The antibody Fv covers a mostly helical face of RelE, an addiction module toxin from Alphaproteobacteria. The surface combines a hydrophobic patch with a stretch of acidic and polar side chains and a few basic ones.

The target sequence is: MTFAVVYAKEAADDIDAAFNWLGGRVPAAALDLLRAIDRAESHLRRNPEIYRIVRRGRVADIRRMNLRPFRYQLYFQVFESEVIVIACLHASRSPREHRRILSGRN

The starting design is: VH: QVQLVQSGAEVKKPGASVKVSCKAFGYTFTNFVIHWVRQAPGQGLEWVGWIQPGFGDTNYAQKFQGRVTMTRDTSISTAYMELSRLRSDDTAVYYCARLSFFSPDRTIWGQGTMVTVSS VL: DIQMTQSPSSVSASVGDRVTIACRASESIETYLNWYQQRPGKAPQLLIYAASELYSGVPSRFSGSGSGTDFTLTINSLQPEDFATYYCQQGLGFQLTFGGGTKLEIK

Structure prediction before any mutation:
């Protein structure tokens, strides 16, 4: 059984921002970020529920995975047939800031 | 709605400078690189460089190194490209563009600014 | 810098024809290649990204293929609105390079 992986607009914006930030400083790292996202997507298609719940959401519980070797974290919700990625946030942001951002997205 | 709006056409003499503006609407200006691309009449597209508005980092094509300066004013969501020591072969339409690699539906081009360099 | 060589520089074709446009990179760019369509007096419009992915709203008669250094844009059944100039563009490492363009003209 596999899940469709879908990106909310805010999450897509997060990823473009991360890509542009890295690309402005270390172009090779920006491409490696996209490769890390491809790998993460592959895991989410197969086994999204192995990642622990880090926050209760209004619509669904929110889970997190790390984008190794980067310090970015994907936040996502799991539904019957799809995974919705709702954020891609840098770990250097405080946990309080992460919670604030996620509250505005569900 | 997301859009990029550029300043109006310019006519300059050789040796002068031109500064073209590009104002962003409908998105977080500091999150996305702005590319500058030019097109001489009847010619192809030529990349000039980019600016990351959040940090002000820039990257210029080698051909323009030393003659181009890209800046921004984040308080008014506006990017600028200044080209100095203008020559007649700098006559072109200059475009700003937000090129989104991950979210293609968010790729936006400005309407273009004609810069004419003549004696 | 990565050089992009595009061929042919122009094509004369009729409505309903199949047209193929080639783009070659001087070194591998994997699949990080875009195709743009440009009508006279207008800014370029994204047509295909990641070598083969159709941009939103682009008709299925357009297709892209290739990886590494050799890429192809195909239009399977030309329509009147397809007469424009087409550019390939690579964005690997954020230094953009465009092909020289292919002008598609009505026969």

All structures and binding outcomes here are computed from a model of the interface, not measured. Numbering runs sequentially along each chain. Binder residues carry a VH or VL label, and unlabelled residues belong to RelE. Each variant is made from, and compared with, the best design so far, called the working design.

## Variant 1

VH Trp50Ser, VH Phe101Ser and VH Arg106Tyr replace rings lying against Gly24 and Phe19, and an arginine that pairs with Asp13 but sits near the like-charged Lys9. Predicted affinity decreases. The Fv cannot be placed reliably, so new contacts are unknown, though trading two aromatics for serines plausibly costs packing.

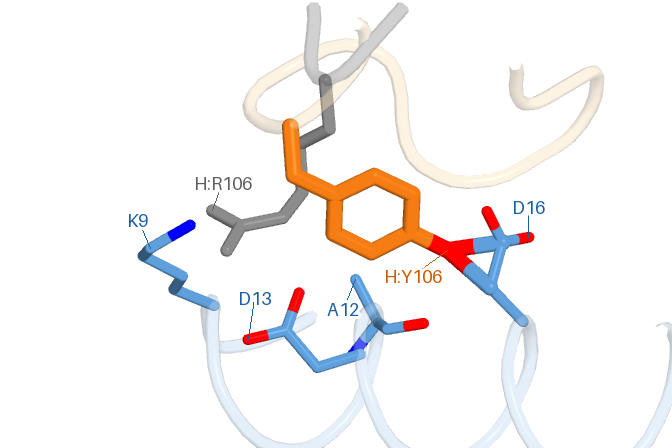
VH Arg106Tyr near Lys9 and Asp13, with the old side chain gray, the new one orange and target residues blue. Dashes in these pictures mark polar contacts in a single prediction; a bond that most other predictions lack is treated as absent in the text.

## Variant 2

VH Ser100Ala, VH Phe102Ile and VL Tyr32Arg come next. The serine hydrogen-bonds to Asp16, the phenylalanine nestles among Tyr7, Ala12, Ile15, Leu34 and Ile37, and the tyrosine covers Leu31 and Leu34. Predicted binding is reduced. The modelled arrangement is uncertain, and no single swap can be blamed.

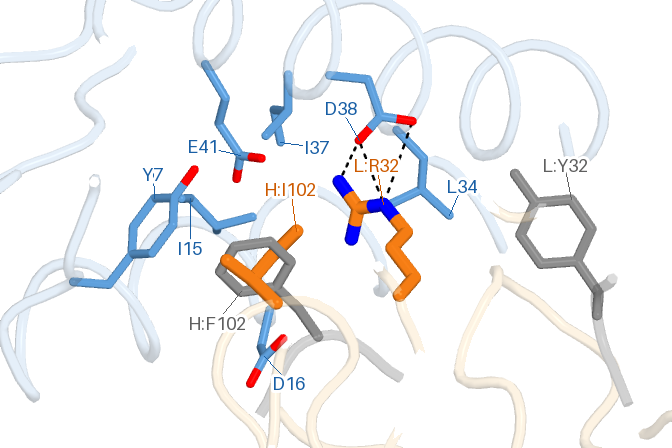
VH Phe102Ile and VL Tyr32Arg with Tyr7, Ile15, Leu34 and Asp38.

## Variant 3

VH Ser103Tyr and VH Asp105Tyr alter residues that make a backbone hydrogen bond to Asp16 and graze Lys9, respectively. VL Phe94Met replaces a ring touching Phe19, Gly23 and Ala30. This is a poorer predicted binder, with no dependable geometry. Two added tyrosines may crowd the loop.

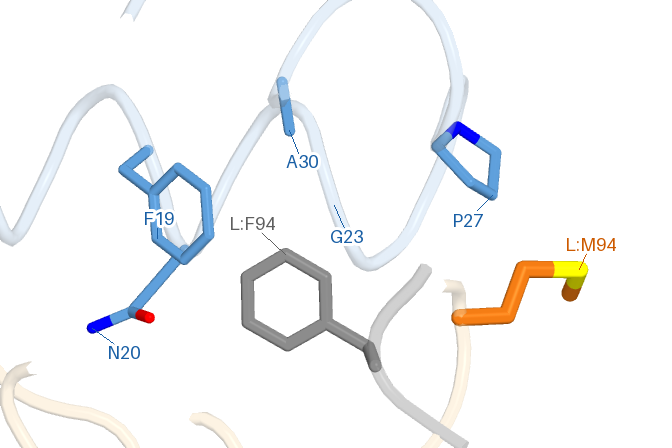
VL Phe94Met beside Phe19, Gly23 and Ala30.

## Variant 4

VH Phe101Leu and VH Phe102His change the rings on Phe19 and the Ile15 patch, while VL Gly93Tyr enlarges a residue that skims Pro27. Predicted affinity falls, so the starting design stays. The complex is too uncertain to read, but weaker hydrophobic packing is a reasonable guess.

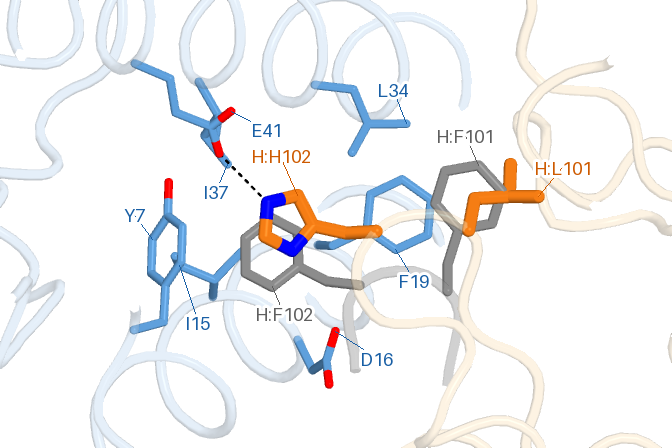
VH Phe102His and VH Phe101Leu with Ile15, Phe19 and Leu34.

## Variant 5

The swaps are VH Phe55Asp, VH Arg98Lys and VH Phe101Tyr. The first phenylalanine rests on Trp21, the second on Phe19, and the arginine has no lasting target contact. Predicted binding is improved, and all three enter the working design.

VH Asp55 forms a salt bridge with Arg25, and VH Tyr101 keeps Phe19 while adding a backbone hydrogen bond to Asp16. VH Gln52 and VL Phe94 pick up Asn20, although VH Ser100 loses its bond to Asp16. Added charge pairing with the ring preserved probably helps, but the contributions cannot be separated.

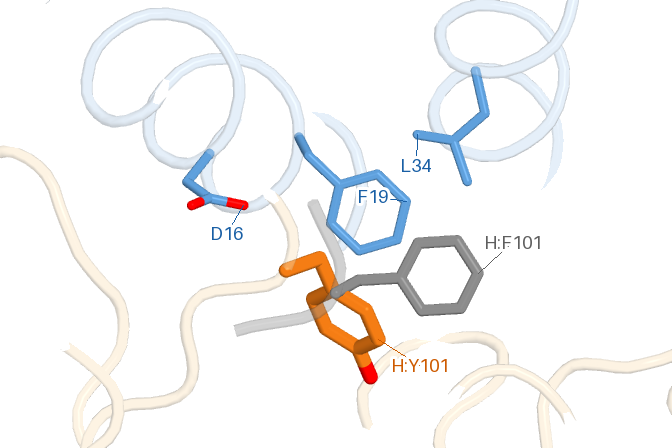
VH Phe101Tyr with Asp16, Phe19 and Leu34.

## Variant 6

VH Val33Leu, VH Ser100Gly and VL Leu92Thr involve, in order, packing and a backbone bond at Asn20, a faint touch on Asp16, and packing against Leu31. Predicted binding is essentially unchanged, and the swaps are not kept. The backbone bond survives, while other contacts with Asn20 and Leu31 fade and VL Phe94 gains Pro27. These positions seem fairly tolerant.

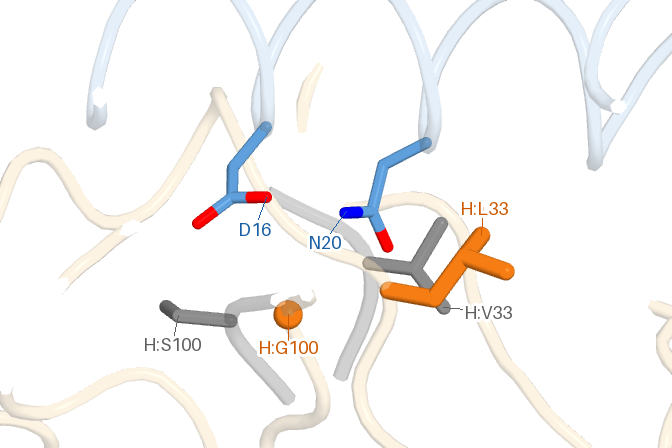
VH Val33Leu and VH Ser100Gly beside Asp16 and Asn20.

## Variant 7

VH Ser100Arg, VH Phe102Tyr and VH Ser103Asn all fall in CDR-H3. The first serine brushes Asp16, the phenylalanine fills the Ile15 patch, and the second serine hydrogen-bonds to Asp13 and Asp16. Predicted affinity decreases sharply. No trustworthy placement emerges; larger, polar side chains may fit badly where the loop presses against the helix.

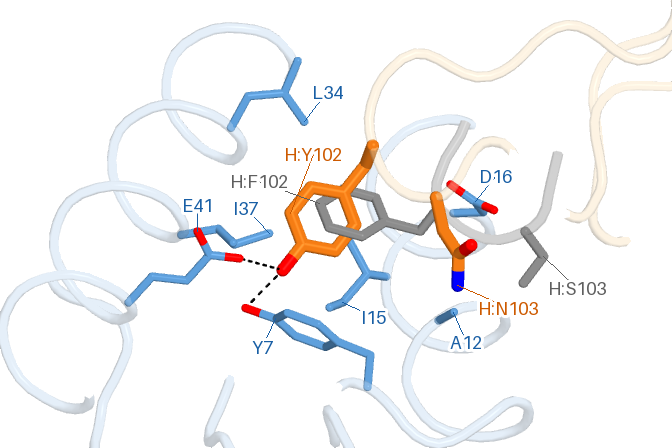
VH Phe102Tyr and VH Ser103Asn with Tyr7, Ile15 and Asp16.

## Variant 8

A single swap, VH Gln52Tyr, replaces a CDR-H2 glutamine that hydrogen-bonds to the Asn20 backbone. Predicted affinity increases, and the tyrosine is carried forward. Its ring lies against Trp21, which VH Phe55 originally covered. Aromatic packing here appears to be worth more than the hydrogen bond it replaces.

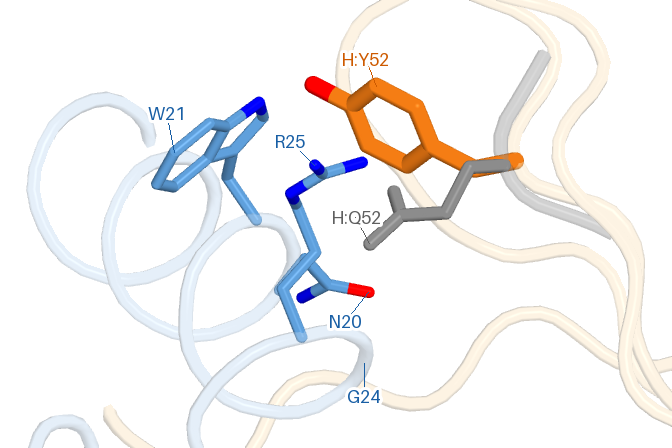
VH Gln52Tyr with Asn20, Trp21, Gly24 and Arg25.

## Variant 9

VH Asn31Tyr, VH Phe32Asp and VH Leu99Asn change an asparagine on Ala17, a ring spanning Asp13, Asp16, Ala17 and Asn20, and a leucine just reaching Asn20. The result is a much poorer predicted binder. Its contacts cannot be assigned, but a carboxylate facing two target aspartates would probably be repelled.

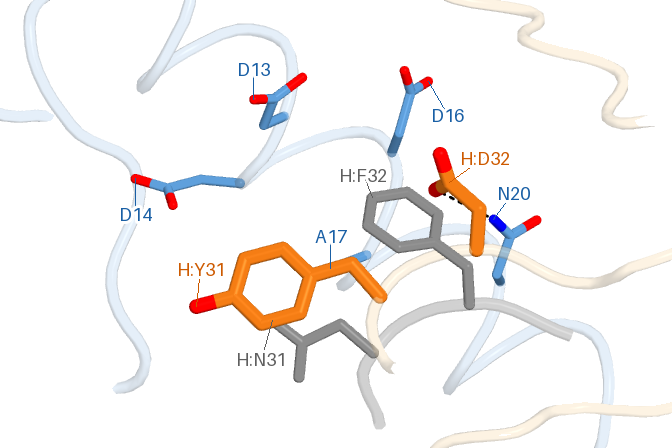
VH Phe32Asp and VH Asn31Tyr near Asp13, Asp16 and Ala17.

## Variant 10

VH Phe102Val alone shrinks the residue that contacts Tyr7, Ala12, Ile15 and Ile37 and makes a backbone bond to Asp16. Predicted binding is reduced. Valine reaches only Ile15, and both it and VH Ser103 lack the backbone bonds to Asp16, although VH Ser100 regains its hydrogen bond. In this setting, valine seems too small for the patch.

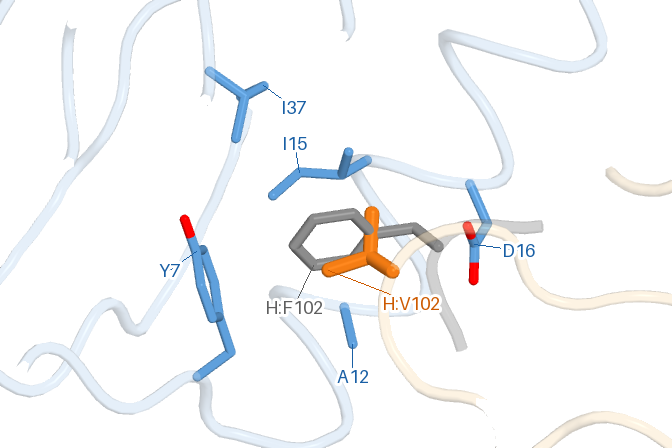
VH Phe102Val among Tyr7, Ala12, Ile15 and Ile37.

## Variant 11

VH Phe102Val now comes with VH Arg106Tyr and VL Tyr32Arg. Besides the ring on the Ile15 patch, this replaces the arginine between Lys9 and Asp13 and the tyrosine over Leu31 and Leu34. Predicted affinity increases greatly, and this becomes the working design.

The Fv shifts on the target, and VH Val102 now reaches Tyr7, Ala12 and Ile15. VH Tyr106 hydrogen-bonds to the backbone of Tyr7 and Lys9 and lies along Ala8, Lys9 and Ala12. VL Arg32 keeps Leu34 and pairs with Asp38, while VH Lys98 takes over the Asp13 salt bridge. Asp16 gains contacts from VH Ser100 and VH Tyr101, as some packing at Ala17, Asn20 and Gly24 is lost.

Each swap has appeared in a poorer predicted binder, so context matters. Relief of the repulsion at Lys9, new salt bridges and a position that suits valine probably act together.

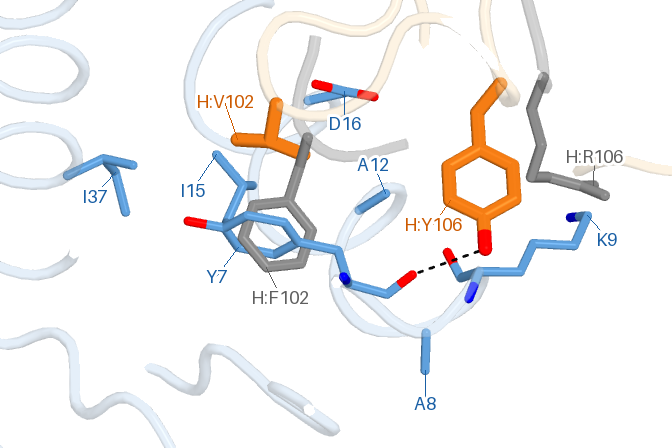
VH Phe102Val and VH Arg106Tyr with Tyr7, Lys9, Ala12 and Ile15, the old binder superposed on the new pose.

## Variant 12

VH Phe32Tyr, VH Tyr106Asp and VL Leu92Ile alter the ring over Asp13, Asp16 and Ala17, the tyrosine bonded to Tyr7 and Lys9, and a leucine now on Leu34. Predicted binding drops steeply. The Fv moves again: VH Asp106 pairs with Lys9, VH Tyr32 bonds to Asp13, and VL Ile92 meets Leu31. These gains apparently cannot repay the loss of the VH Tyr106 contacts and the VH Lys98 salt bridge.

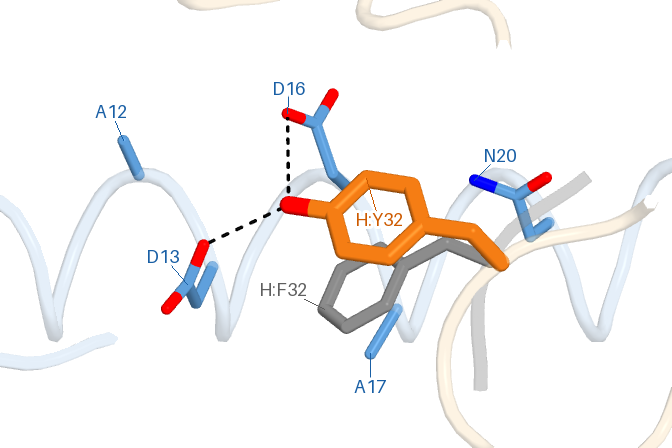
VH Phe32Tyr beside Asp13, Asp16 and Ala17.

## Variant 13

VL Phe94Leu makes the side chain on Phe19 and Gly23 aliphatic. Predicted affinity holds about level, and the working design keeps phenylalanine. Leucine retains both contacts and adds Asn20, with small packing changes elsewhere, suggesting that this spot does not require a ring.

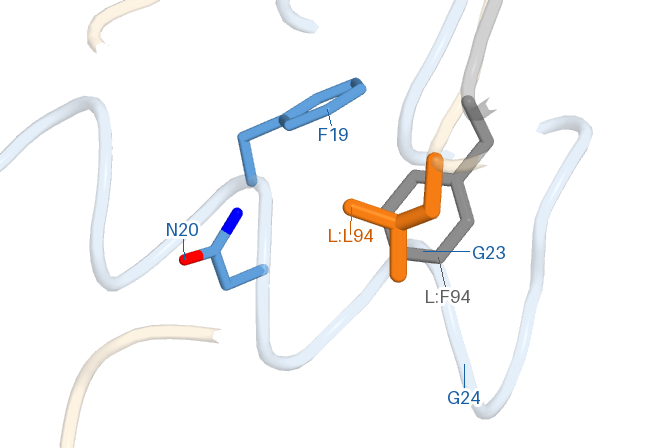
VL Phe94Leu with Phe19, Asn20 and Gly23.

## Variant 14

VH Val102Pro, VH Tyr106Pro and VL Arg32Ser replace the residues holding the Ile15 patch, the backbone around Lys9, and Asp38. Predicted binding is greatly reduced, and the binding mode is unresolved. Two prolines could distort CDR-H3, and serine cannot supply the salt bridge.

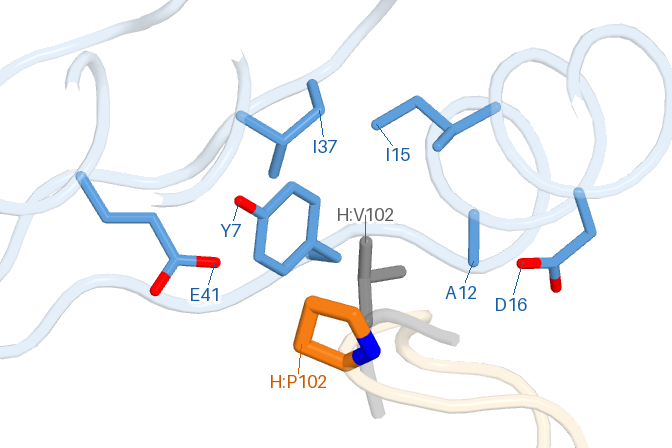
VH Val102Pro near Tyr7, Ala12 and Ile15, with the variant superposed on the earlier design's pose.

## Variant 15

VH Phe32Trp enlarges the ring over Asp13, Asp16 and Ala17. With it, VL Glu30Tyr replaces a glutamate paired with Arg35 but close to Asp38, and VL Gly93Tyr a glycine grazing Leu31. This is a far poorer predicted binder. VL Tyr30 hydrogen-bonds to Arg35, VH Trp32 misses Ala17, and VH Lys98 lets go of Asp13. Losing two salt bridges is a likely cause.

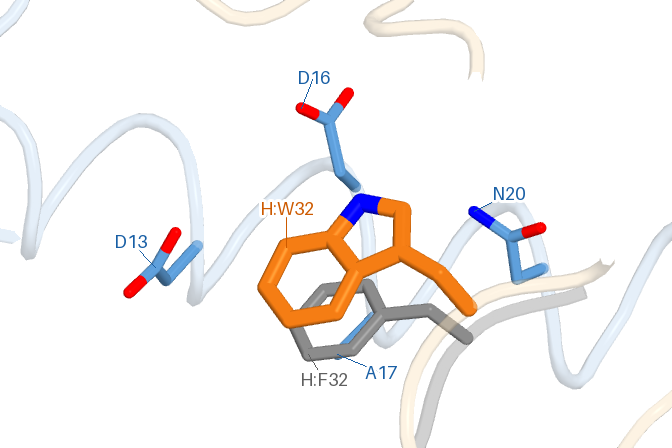
VH Phe32Trp with Asp13, Asp16 and Ala17.

## Variant 16

VL Gly93Tyr is made alone, at the glycine that just meets Leu31. Predicted binding is effectively unchanged, so glycine stays. The ring settles on Leu31 without evident benefit. The previous loss therefore probably involves one or both of the other swaps.

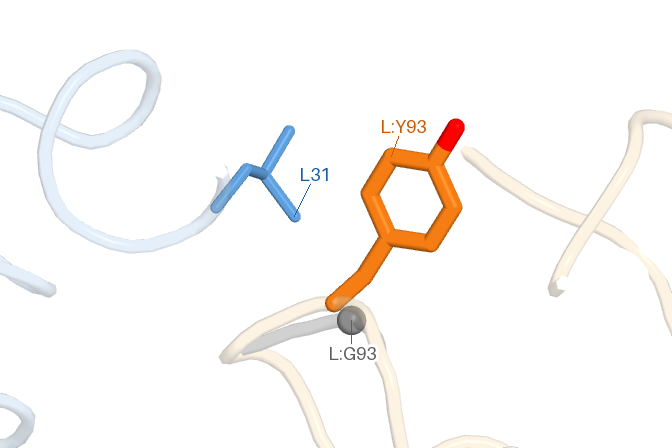
VL Gly93Tyr beside Leu31.

## Variant 17

VH Ser103Asp puts a charge on a residue that no longer has a stable target contact. Predicted affinity is about the same, and serine is retained. The aspartate only brushes Tyr7, presumably too lightly to matter.

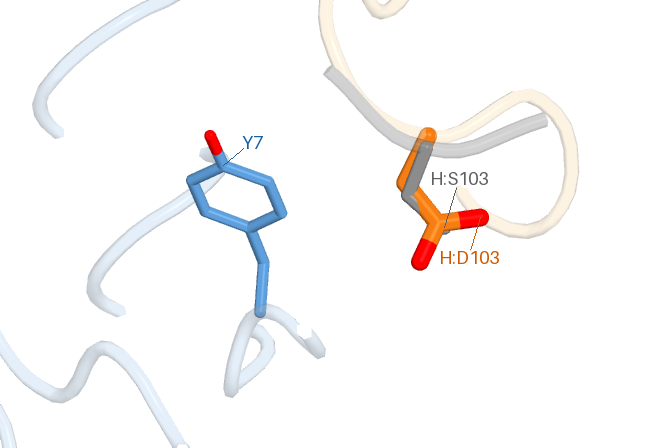
VH Ser103Asp near Tyr7.

## Variant 18

VH Asp57Arg, VH Val102Asn and VL Arg32Val change a residue skimming Gly24, the valine on Tyr7, Ala12 and Ile15, and the partner of Asp38. Predicted affinity decreases markedly. With no reliable complex to inspect, the suspects are an amide on a hydrophobic patch, the missing salt bridge and a positive charge near Arg25.

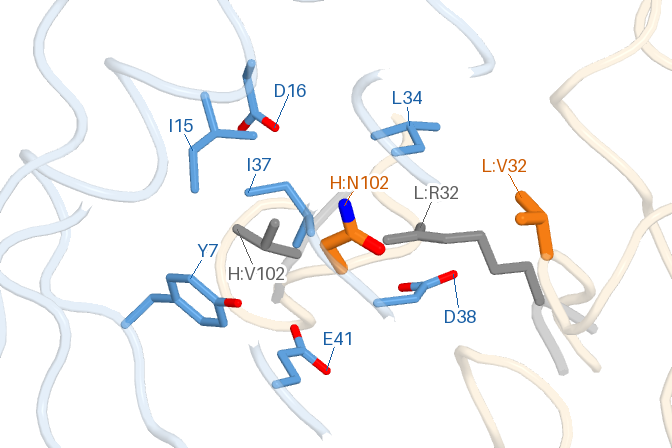
VH Val102Asn and VL Arg32Val with Ile15, Leu34 and Asp38, the variant superposed on the earlier design's pose.

## What the predictions favor

The best design is variant 11, a far better predicted binder than the start. It carries VH Gln52Tyr, VH Phe55Asp, VH Arg98Lys, VH Phe101Tyr, VH Phe102Val, VH Arg106Tyr and VL Tyr32Arg.

Its sequence is: VH: QVQLVQSGAEVKKPGASVKVSCKAFGYTFTNFVIHWVRQAPGQGLEWVGWIYPGDGDTNYAQKFQGRVTMTRDTSISTAYMELSRLRSDDTAVYYCAKLSYVSPDYTIWGQGTMVTVSS VL: DIQMTQSPSSVSASVGDRVTIACRASESIETRLNWYQQRPGKAPQLLIYAASELYSGVPSRFSGSGSGTDFTLTINSLQPEDFATYYCQQGLGFQLTFGGGTKLEIK

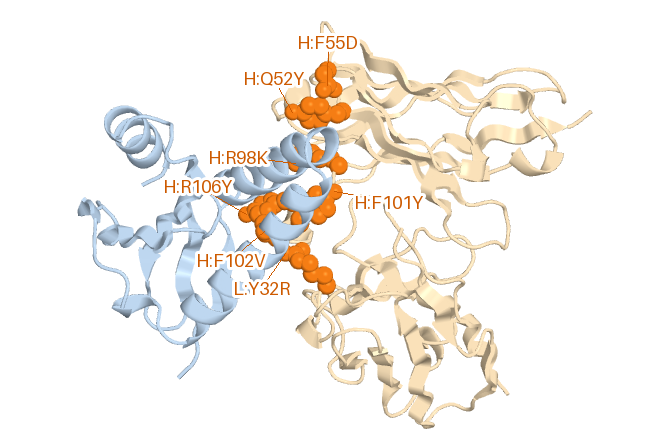
The final complex, with RelE pale blue, the binder pale orange and side chains that differ from the start as orange spheres.

CDR-H3 carries the core of the modelled interface. The predictions favor an aromatic at VH 101 against Phe19, hydrogen bonds to Asp16, a hydrophobic residue at VH 102 against Ile15, and tyrosine at VH 106 along Tyr7 to Ala12. Valine at VH 102 is favored only alongside VH Tyr106 and VL Arg32.

Around this core, they favor tyrosine at VH 52, near Asn20 and Trp21, the only gain isolated by a single swap, and phenylalanine at VH 32. The best design also matches four target charges: VH Asp55 with Arg25, VH Lys98 with Asp13, VL Glu30 with Arg35, and VL Arg32 with Asp38. Leucine at VL 94, tyrosine at VL 93 and aspartate at VH 103 are each tolerated.

Judging from combined swaps, the changes to avoid are polar residues or proline at VH 102, loss of the ring at VH 101 or VH 106, replacement of VH Phe32, and removal of the charges facing Arg35 and Asp38.